# Mutating a nanobody against argininosuccinate lyase

The target was bacterial argininosuccinate lyase.

Target sequence: MKTLISAALVLGALAVHSPAQAEDLEFLLYNDSSSDLVEFNISPASSGDWENDLLEGGYLAPGYEIGVDIADGLTTCIYDIRGIFADGSEAEDFGLNLCDLGEYTFTD

Starting nanobody, numbered sequentially along the chain: QVKLQESGGGLVQPGESLTLSCAVSVRDFIINTMGWYRQAPGKQREMVASISIDGDTKYLDSVKGRFTVSRDNTKNTVKLQMNSLKPEDTAIYYCNAKHLGPPATLSYWGQGTQVTVSS

In silico complex, binder last:
Amino acid sequence: MKTLISAALVLGALAVHSPAQAEDLEFLLYNDSSSDLVEFNISPASSGDWENDLLEGGYLAPGYEIGVDIADGLTTCIYDIRGIFADGSEAEDFGLNLCDLGEYTFTD
Amino acid sequence: QVKLQESGGGLVQPGESLTLSCAVSVRDFIINTMGWYRQAPGKQREMVASISIDGDTKYLDSVKGRFTVSRDNTKNTVKLQMNSLKPEDTAIYYCNAKHLGPPATLSYWGQGTQVTVSS
């Protein structure tokens, strides 16, 4: 299965304050694909490397969601995202503005 | 997959008590904080009570002294004892489990259980 990252923008629904000194980026991660999400990576767009798997060896089953609150101390809004799925597929989305994003959805 | 199973909601009269329970299904995954949030119609979701893995508790001011949160770390179960219930406690109550996995905190939510306190 080739899973493309699909951003269903739910504008501003997660009530965060102004991002002028934003250390926390909140969004809801939803798996609306047909395969378990087994690895989820997120890194600043300026980084050349993926960071640790946020799921830490767990998974997110189809039809399930989790809240993600990133507190890495950076002031950037621009991140890269990767999901790896149990069927061997992966999806990447580069240059996402997480300050504007309230929800992120993987689909088939 | 982390799954939350809530129980114990219902319809009660003012002054009565309810106990909410939530079982969190995990393997090899630390749940740092467990708790309860509520949302009344037309209002924002608010934290009601939370309890850390070390047993430290926090409460919404309006429920302090009436509600008691507890957890069983062996079973990954969180309970909310709600005493002296008032009509203003009417809401959907959501179980919440937080995993601190720097650089992020992951939040898992139950589907909610309705608590209704009639007049």
């Amino acid at each position: 299965m080739k899973t493309l990252i699909s951003a269903a923008l739910v504008l501003g629904a997660l009530a965060v304050h102004s991002p002028a000194q934003a250390e926390d980026l909140e969004f809801l991660l939803y798996n609306d694909s047909s395969s378990d999400l087994v690895e989820f990576n997120i890194s600043p767009a300026s980084s050349g490397d993926w960071e640790n798997d946020l799921l830490e060896g767990g998974y997110l089953a189809p039809g399930y969601e989790i809240g993600v609150d990133i507190a890495d101390g950076l002031t950037t809004c621009i991140y890269d995202i990767r999901g790896i799925f149990a069927d061997g597929s992966e999806a990447e989305d580069f240059g996402l503005n997480l300050c504007d994003l309230g929800e992120y959805t993987f689909t088939d | 997959q982390v799954k939350l199973q809530e129980s114990g909601g219902g319809l009660v009269q003012p002054g009565e008590s309810l106990t909410l329970s939530c079982a969190v299904s995990v393997r090899d995954f630390i749940i740092n904080t467990m708790g309860w949030y509520r949302q009344a119609p037309g209002k924002q979701r608010e934290m009601v009570a939370s309890i850390s893995i070390d047993g430290d508790t926090k409460y919404l001011d309006s429920v302090k002294g009436r509600f008691t949160v507890s957890r069983d770390n062996t079973k990954n179960t969180v309970k909310l004892q709600m005493n002296s219930l008032k009509p203003e406690d009417t809401a959907i109550y959501y179980c919440n489990a937080k995993h601190l996995g720097p650089p992020a905190t992951l939040s898992y939510w139950g589907q909610g259980t309705q608590v209704t306190v009639s007049s």

Nothing here was measured; all structures and binding effects were computational predictions.

## Step 1: L106Q

Once L106Q was made, the predicted interaction with the target was severely undermined. In the starting design, L106 in the binder's CDR3 loop lay against target I66 and V68, two hydrophobic strand residues. With glutamine there, the binder could not be placed reliably, plausibly because a polar amide suited that greasy surface poorly. The starting design remained the running best.

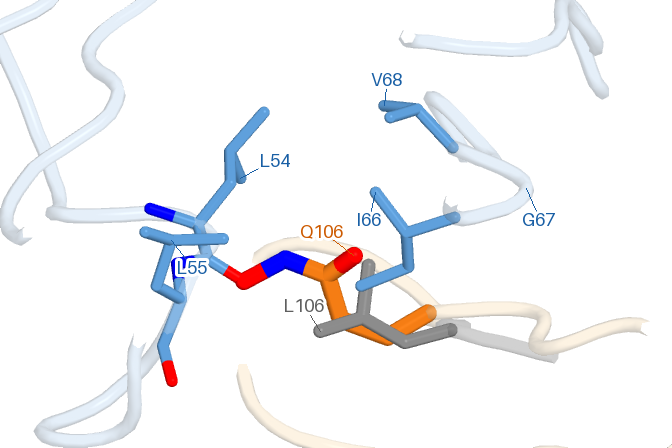
L106Q, with the old side chain in gray, the new one in orange, and target residues including L54, I66 and V68 in blue. The close-ups each come from a single predicted structure, whose polar contacts are dashed; a bond that most other predictions lack is treated as absent in the text.

## Step 2: P103A/A104W

The P103A/A104W variant showed reduced predicted binding and was dropped. In CDR3, P103 had made a main-chain hydrogen bond with target A71 and leaned on target D72, while A104 touched target L54. The variant had no dependable binding geometry. Tryptophan may have been too bulky, but its effect could not be separated from losing the proline.

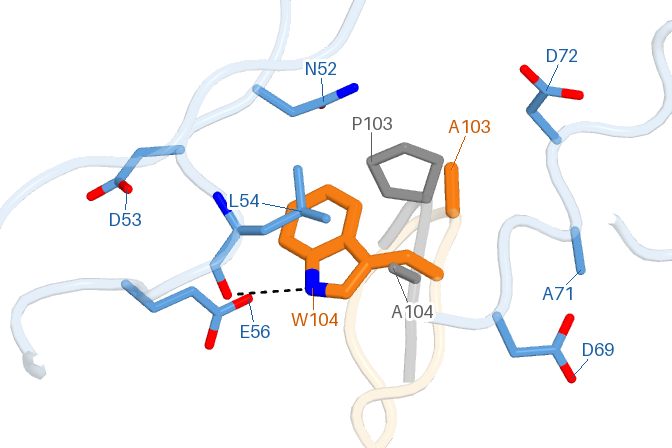
P103A/A104W with target L54, A71 and D72.

## Step 3: H99R/Y108V

H99R/Y108V was predicted to disfavor complex formation, so the pair was set aside. In CDR3, H99 had rested against target E56 and hydrogen-bonded to it, and Y108 had covered target I66. The modelled complex was too uncertain to show what either replacement did, or which was responsible.

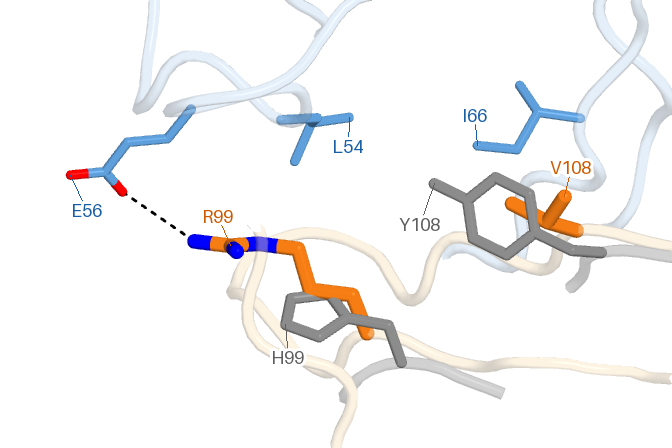
H99R/Y108V beside target L54, E56 and I66.

## Step 4: F29L/H99Y

The thing to know about F29L/H99Y is that it greatly weakened the predicted interaction. F29, in CDR1, had only grazed target L55, whereas binder H99 had its hydrogen bond to target E56. Disturbing that bond was one possible cause, but with two mutations and no trustworthy pose, this stayed a guess. Neither was kept.

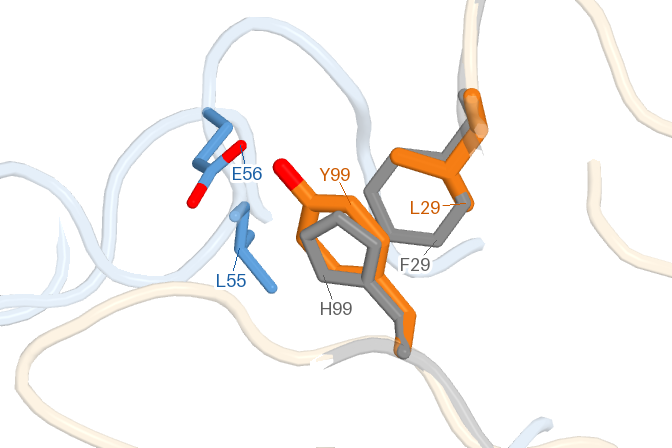
F29L/H99Y laid onto the earlier design's pose, near target L55 and E56.

## Step 5: P103G/L106I

The computed outcome of P103G/L106I was a more stable complex, and it became the running best. Binder I106 met target I66 and V68 as leucine had, preserving the hydrophobic match. Binder G103 lost the proline's main-chain hydrogen bond and only brushed target I70, A71 and D72, but neighboring P102 now settled against target N52. Glycine's flexibility may have let the loop reseat itself, though neither mutation could be credited alone.

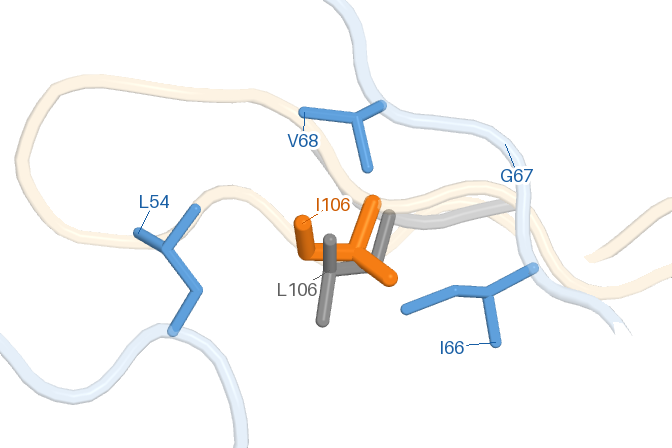
L106I among target L54, I66, G67 and V68.

## Step 6: P102A

Once P102A was made, the modelled interaction was weakened. The proline in CDR3 had lain against target N52, while alanine only skimmed target N52 and L54. The ring probably supplied contact surface, a useful restraint on the loop, or both. Proline stayed.

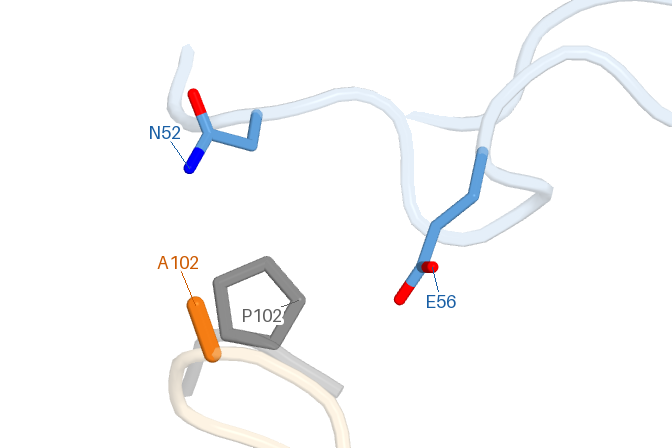
P102A near target N52 and E56.

## Step 7: A104H

The A104H variant showed lower predicted binding than the running best and was discarded. Binder A104 had nestled against target L54 and I70, and histidine kept only L54. Elsewhere, binder I106 gained contact with target L54 while binder P102 came away from target N52. This suggested that the loop had shifted to accommodate the larger side chain.

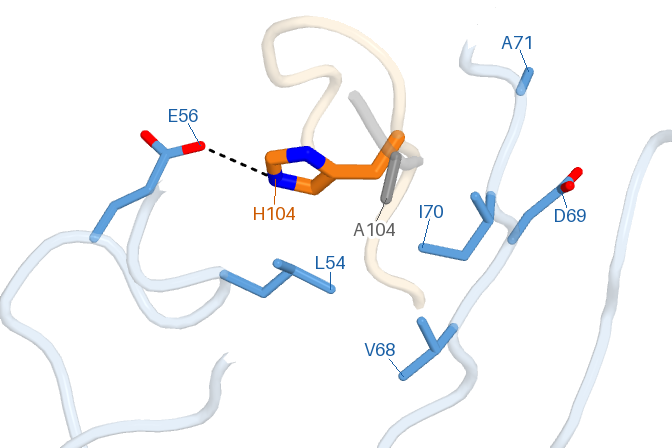
A104H with target L54, V68 and I70.

## Step 8: I106T

I106T was expected to disfavor complex formation strongly, and isoleucine was retained. Its packing against target I66 and V68 gave way to a model with no well-defined placement. Threonine branches as isoleucine does but is smaller and carries a hydroxyl, so the patch appeared to need hydrophobic bulk more than branching.

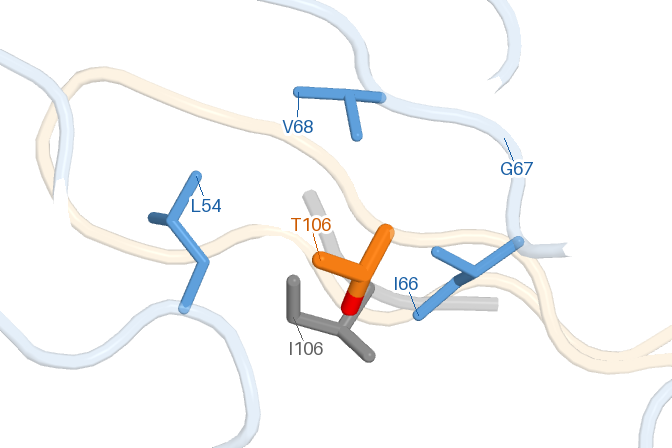
I106T facing target L54, I66 and V68.

## Step 9: S107R

The thing to know about S107R is that it sharply weakened predicted binding. S107, in CDR3, had sat against target G67, their backbones hydrogen-bonded as in a β-sheet. No convincing complex emerged with arginine. A small side chain may have suited this close strand pairing better than a long, charged one, and serine was kept.

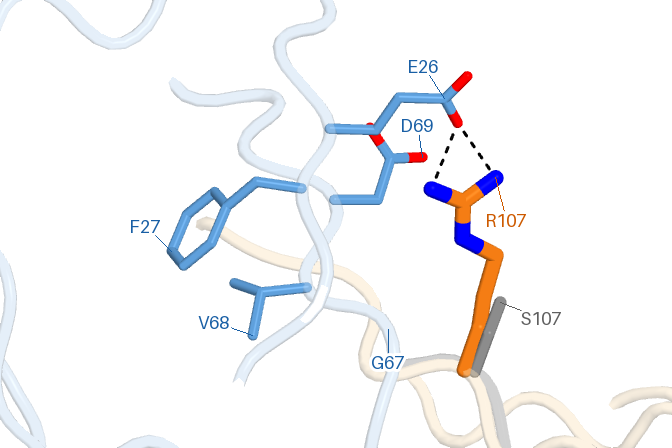
S107R near target F27, G67 and D69.

## Step 10: G103S/I106Y

The predicted outcome of G103S/I106Y was a much less stable complex, and the running best stood. Binder G103 had made only glancing contacts around target A71, while I106 had engaged target I66 and V68. The variant's position on the target was uncertain. Tyrosine's large ring and hydroxyl could have fitted that aliphatic patch badly, although losing glycine's freedom might also have mattered.

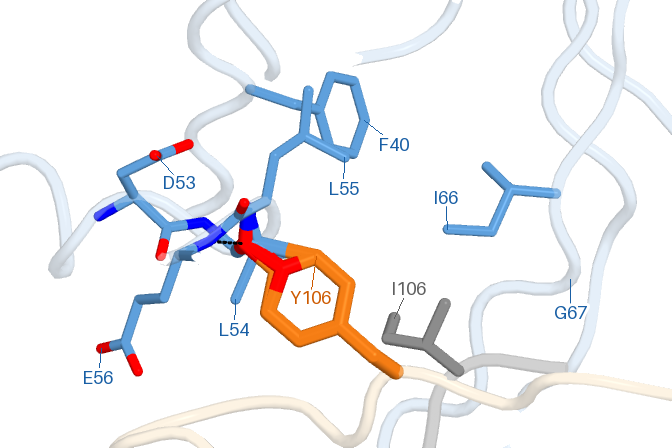
I106Y with target F40, L54, L55 and I66.

## Step 11: N32D/G101F

Once N32D/G101F was introduced, the predicted interaction was strengthened, and both mutations entered the running best. In CDR3, G101 had scarcely reached target E56, whereas phenylalanine spread across target N52, L54 and E56. Binder G103 gained a main-chain hydrogen bond with target D72, and binder I106 reached target L54. In exchange, binder P102 loosened from target N52, and binder A104 from target L54 and I70.

Position 32, in CDR1, made no steady contact as either residue. The new aromatic surface against the target loop was therefore the likelier explanation, though it was not tested separately.

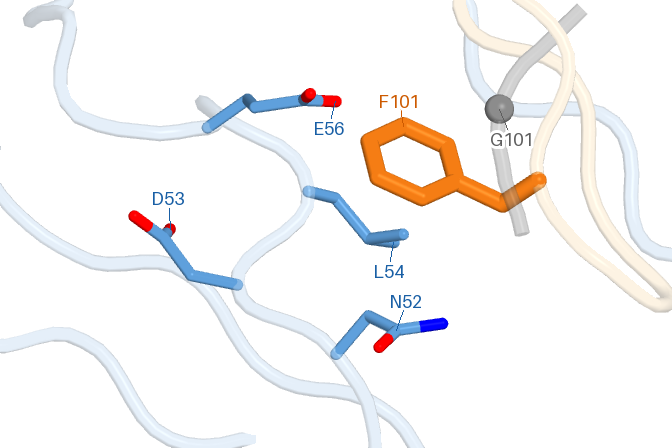
G101F beside target N52, D53, L54 and E56.

## Step 12: P102I/T105V

The P102I/T105V variant showed greatly reduced binding in the prediction and was not kept. Binder P102 had still brushed target N52, while isoleucine found no lasting contact. Further along CDR3, V105 preserved threonine's main-chain hydrogen bond with target D69. These small differences did not explain so large a loss.

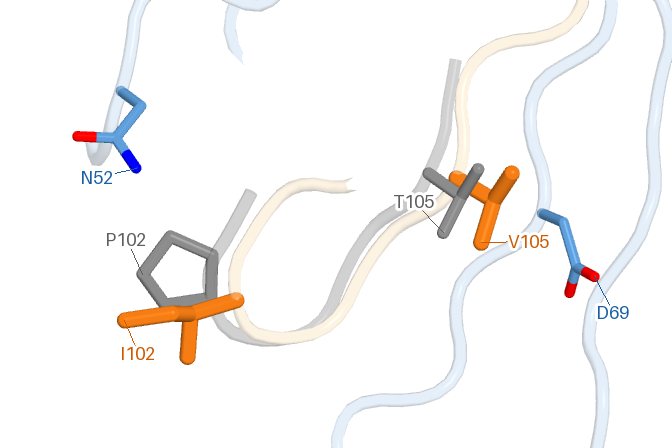
P102I/T105V with target N52 and D69.

## Step 13: T105V/S107R

By computation, T105V/S107R heavily disfavored complex formation, and it too was dropped. Both binder positions kept their backbone bonds, to target D69 and G67 respectively, and both now leaned on D69. Binder R107 added a salt bridge to D69 and a hydrogen bond to the backbone of target F27, while binder A104 regained target L54.

The richer contacts did not account for the result. Each mutation had already appeared in a much poorer variant, so either could have carried a cost that the salt bridge did not repay.

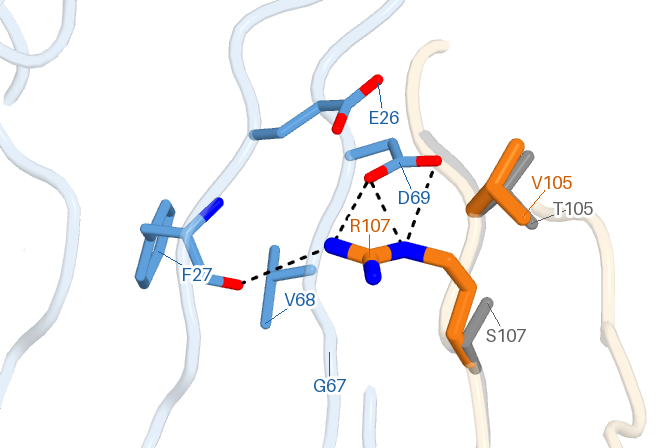
T105V/S107R alongside target F27, G67 and D69.

## Step 14: A104N/I106V

The thing to know about A104N/I106V is that it left the modelled interaction far weaker. Binder A104 had touched the target only lightly, but I106 had bridged target L54, I66 and V68. The variant could not be positioned with confidence and was abandoned. Valine may have been too short to span those residues, or asparagine too large and polar for alanine's place.

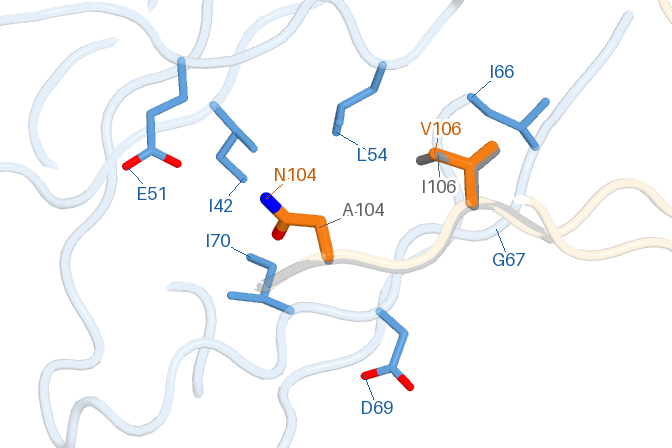
A104N/I106V among target L54, I66, D69 and I70.

## Step 15: H99R

The predicted outcome of H99R was a far more stable complex, which became the running best. Histidine had both contacted and hydrogen-bonded to target E56. Arginine bonded to that residue's backbone instead, with no salt bridge seen. Binder F29 came against target G57, and framework Q1 picked up contact with target A61 and a backbone hydrogen bond to target Y59. Meanwhile, binder F101 gave up target N52 and E56, and binder G103 lost its bond to target D72.

Arginine's longer reach may have let the binder settle differently along this target loop. The result also cast suspicion on Y108V in step 3, although the rest of the binder had changed since then.

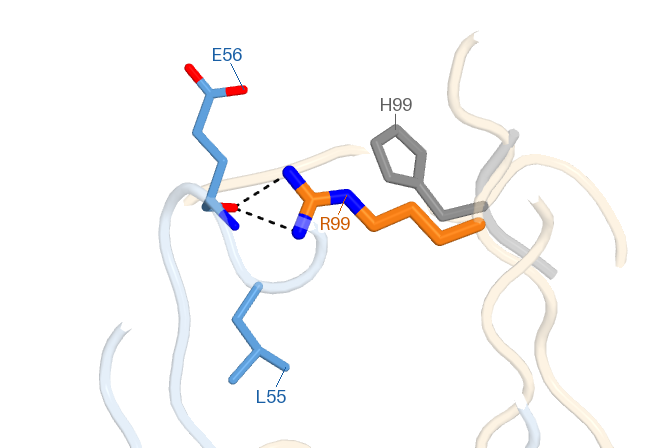
H99R next to target L55 and E56.

## Step 16: F29I/F101Y

Once F29I/F101Y was made, the computed interaction was undermined, so both phenylalanines stayed. Binder I29 still met target G57, and Y101 kept its contact with target L54 while adding a hydrogen bond to that residue's backbone. Binder Q1, however, no longer lay against target A61. The new bond may not have repaid the hydroxyl's loss of water, but the CDR1 mutation could equally have been responsible.

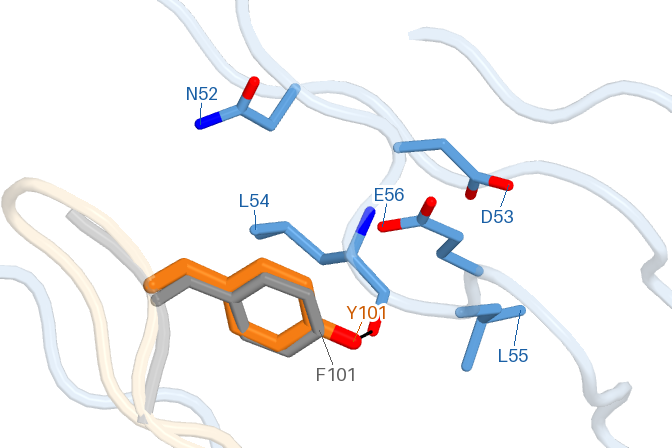
F101Y near target N52, L54 and E56.

## Step 17: G103R/Y108L

The G103R/Y108L variant showed much poorer predicted binding and was rejected. In the running best, G103 shared a main-chain hydrogen bond with target A71, and Y108 rested on target I66. The variant gave no reliable arrangement to inspect. Arginine might have restricted the turn, or leucine might have covered I66 less well than an aromatic ring.

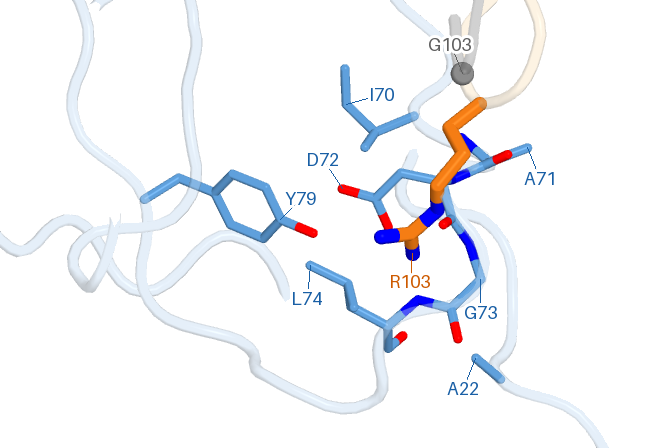
G103R laid onto the earlier design's pose, with target I70, A71 and D72.

## Step 18: F101L/T105S

F101L/T105S was predicted to disfavor complex formation by a wide margin, leaving the running best unchanged. Binder L101 still touched target L54, and S105 held the backbone bond with target D69. The losses lay elsewhere, between binder Q1 and target L60 and between binder A104 and target L54. Trimming two side chains may have loosened the fit, though the contacts explained the size of the drop poorly.

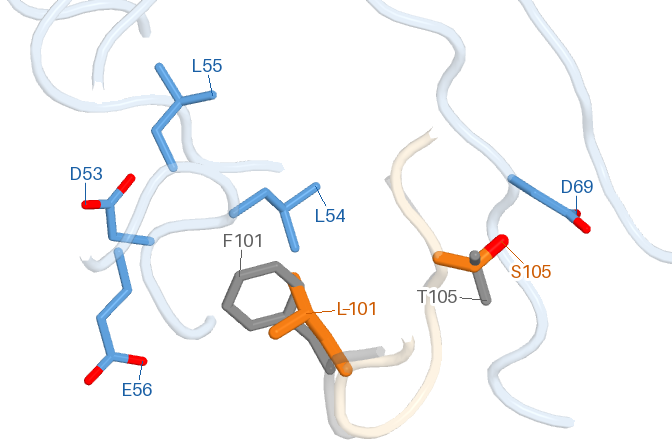
F101L/T105S with target L54, E56 and D69.

## Step 19: I106R

The computed outcome of I106R was a severely destabilized complex, and it was not carried forward. Isoleucine had fitted among target L54, I66 and V68, whereas arginine left the binder without a credible placement. As with glutamine and threonine here, the likely difficulty was burying a polar group against hydrophobic side chains, this time with a full charge.

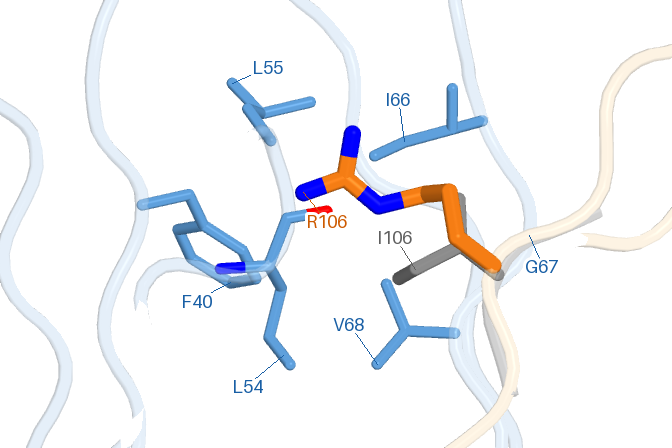
I106R laid onto the earlier design's pose, facing target L54, I66 and V68.

## The final design: N32D/H99R/G101F/P103G/L106I

The best design overall came from step 15 and included the mutations kept in steps 5 and 11. It was predicted to bind far better than the starting nanobody, and its interface was modelled with confidence.

Final sequence: QVKLQESGGGLVQPGESLTLSCAVSVRDFIIDTMGWYRQAPGKQREMVASISIDGDTKYLDSVKGRFTVSRDNTKNTVKLQMNSLKPEDTAIYYCNAKRLFPGATISYWGQGTQVTVSS

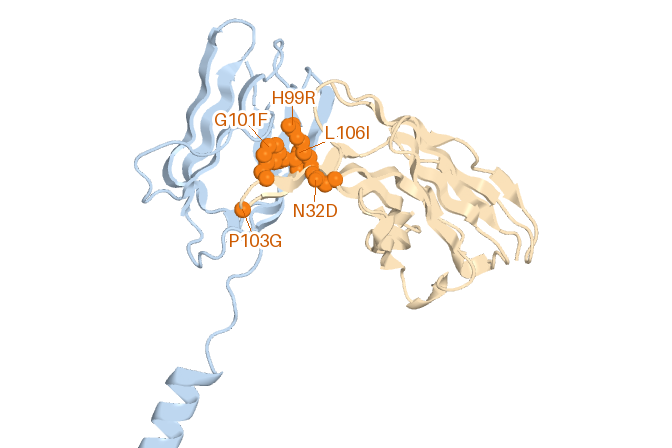
The whole final complex, with the target in pale blue, the binder in pale orange, and the side chains that differ from the start as orange spheres.

## What the predictions favored

The predictions favored a CDR3 that paired with a target strand and the adjoining loop, with binder G103, T105 and S107 making main-chain hydrogen bonds to target A71, D69 and G67. The clearest side-chain preference was at binder position 106, for isoleucine or leucine against target I66 and V68. Polar or charged replacements were very costly, and tyrosine and valine fared badly within double mutants. Nearby, binder Y108 covered target I66, and both variants that replaced it lost ground.

Along the target loop, the models favored arginine at binder position 99, reaching the backbone of target E56. This was the only gain traced to a single mutation. Phenylalanines at binder positions 101 and 29, against target L54 and G57, had support only from paired changes. Binder D28 also met target G57, Q1 lay along target Y59 to A61 and Y64, and K3 touched Y64, but these three were never varied.

Elsewhere in CDR3, the preferred residues were compact: proline at 102, glycine at 103, alanine at 104, threonine at 105 and serine at 107, with positions 103 and 105 tested only in pairs. The predictions argued against adding bulk at 104 or 107, against polarity at 106, and against assuming that an extra hydrogen bond or salt bridge meant tighter binding.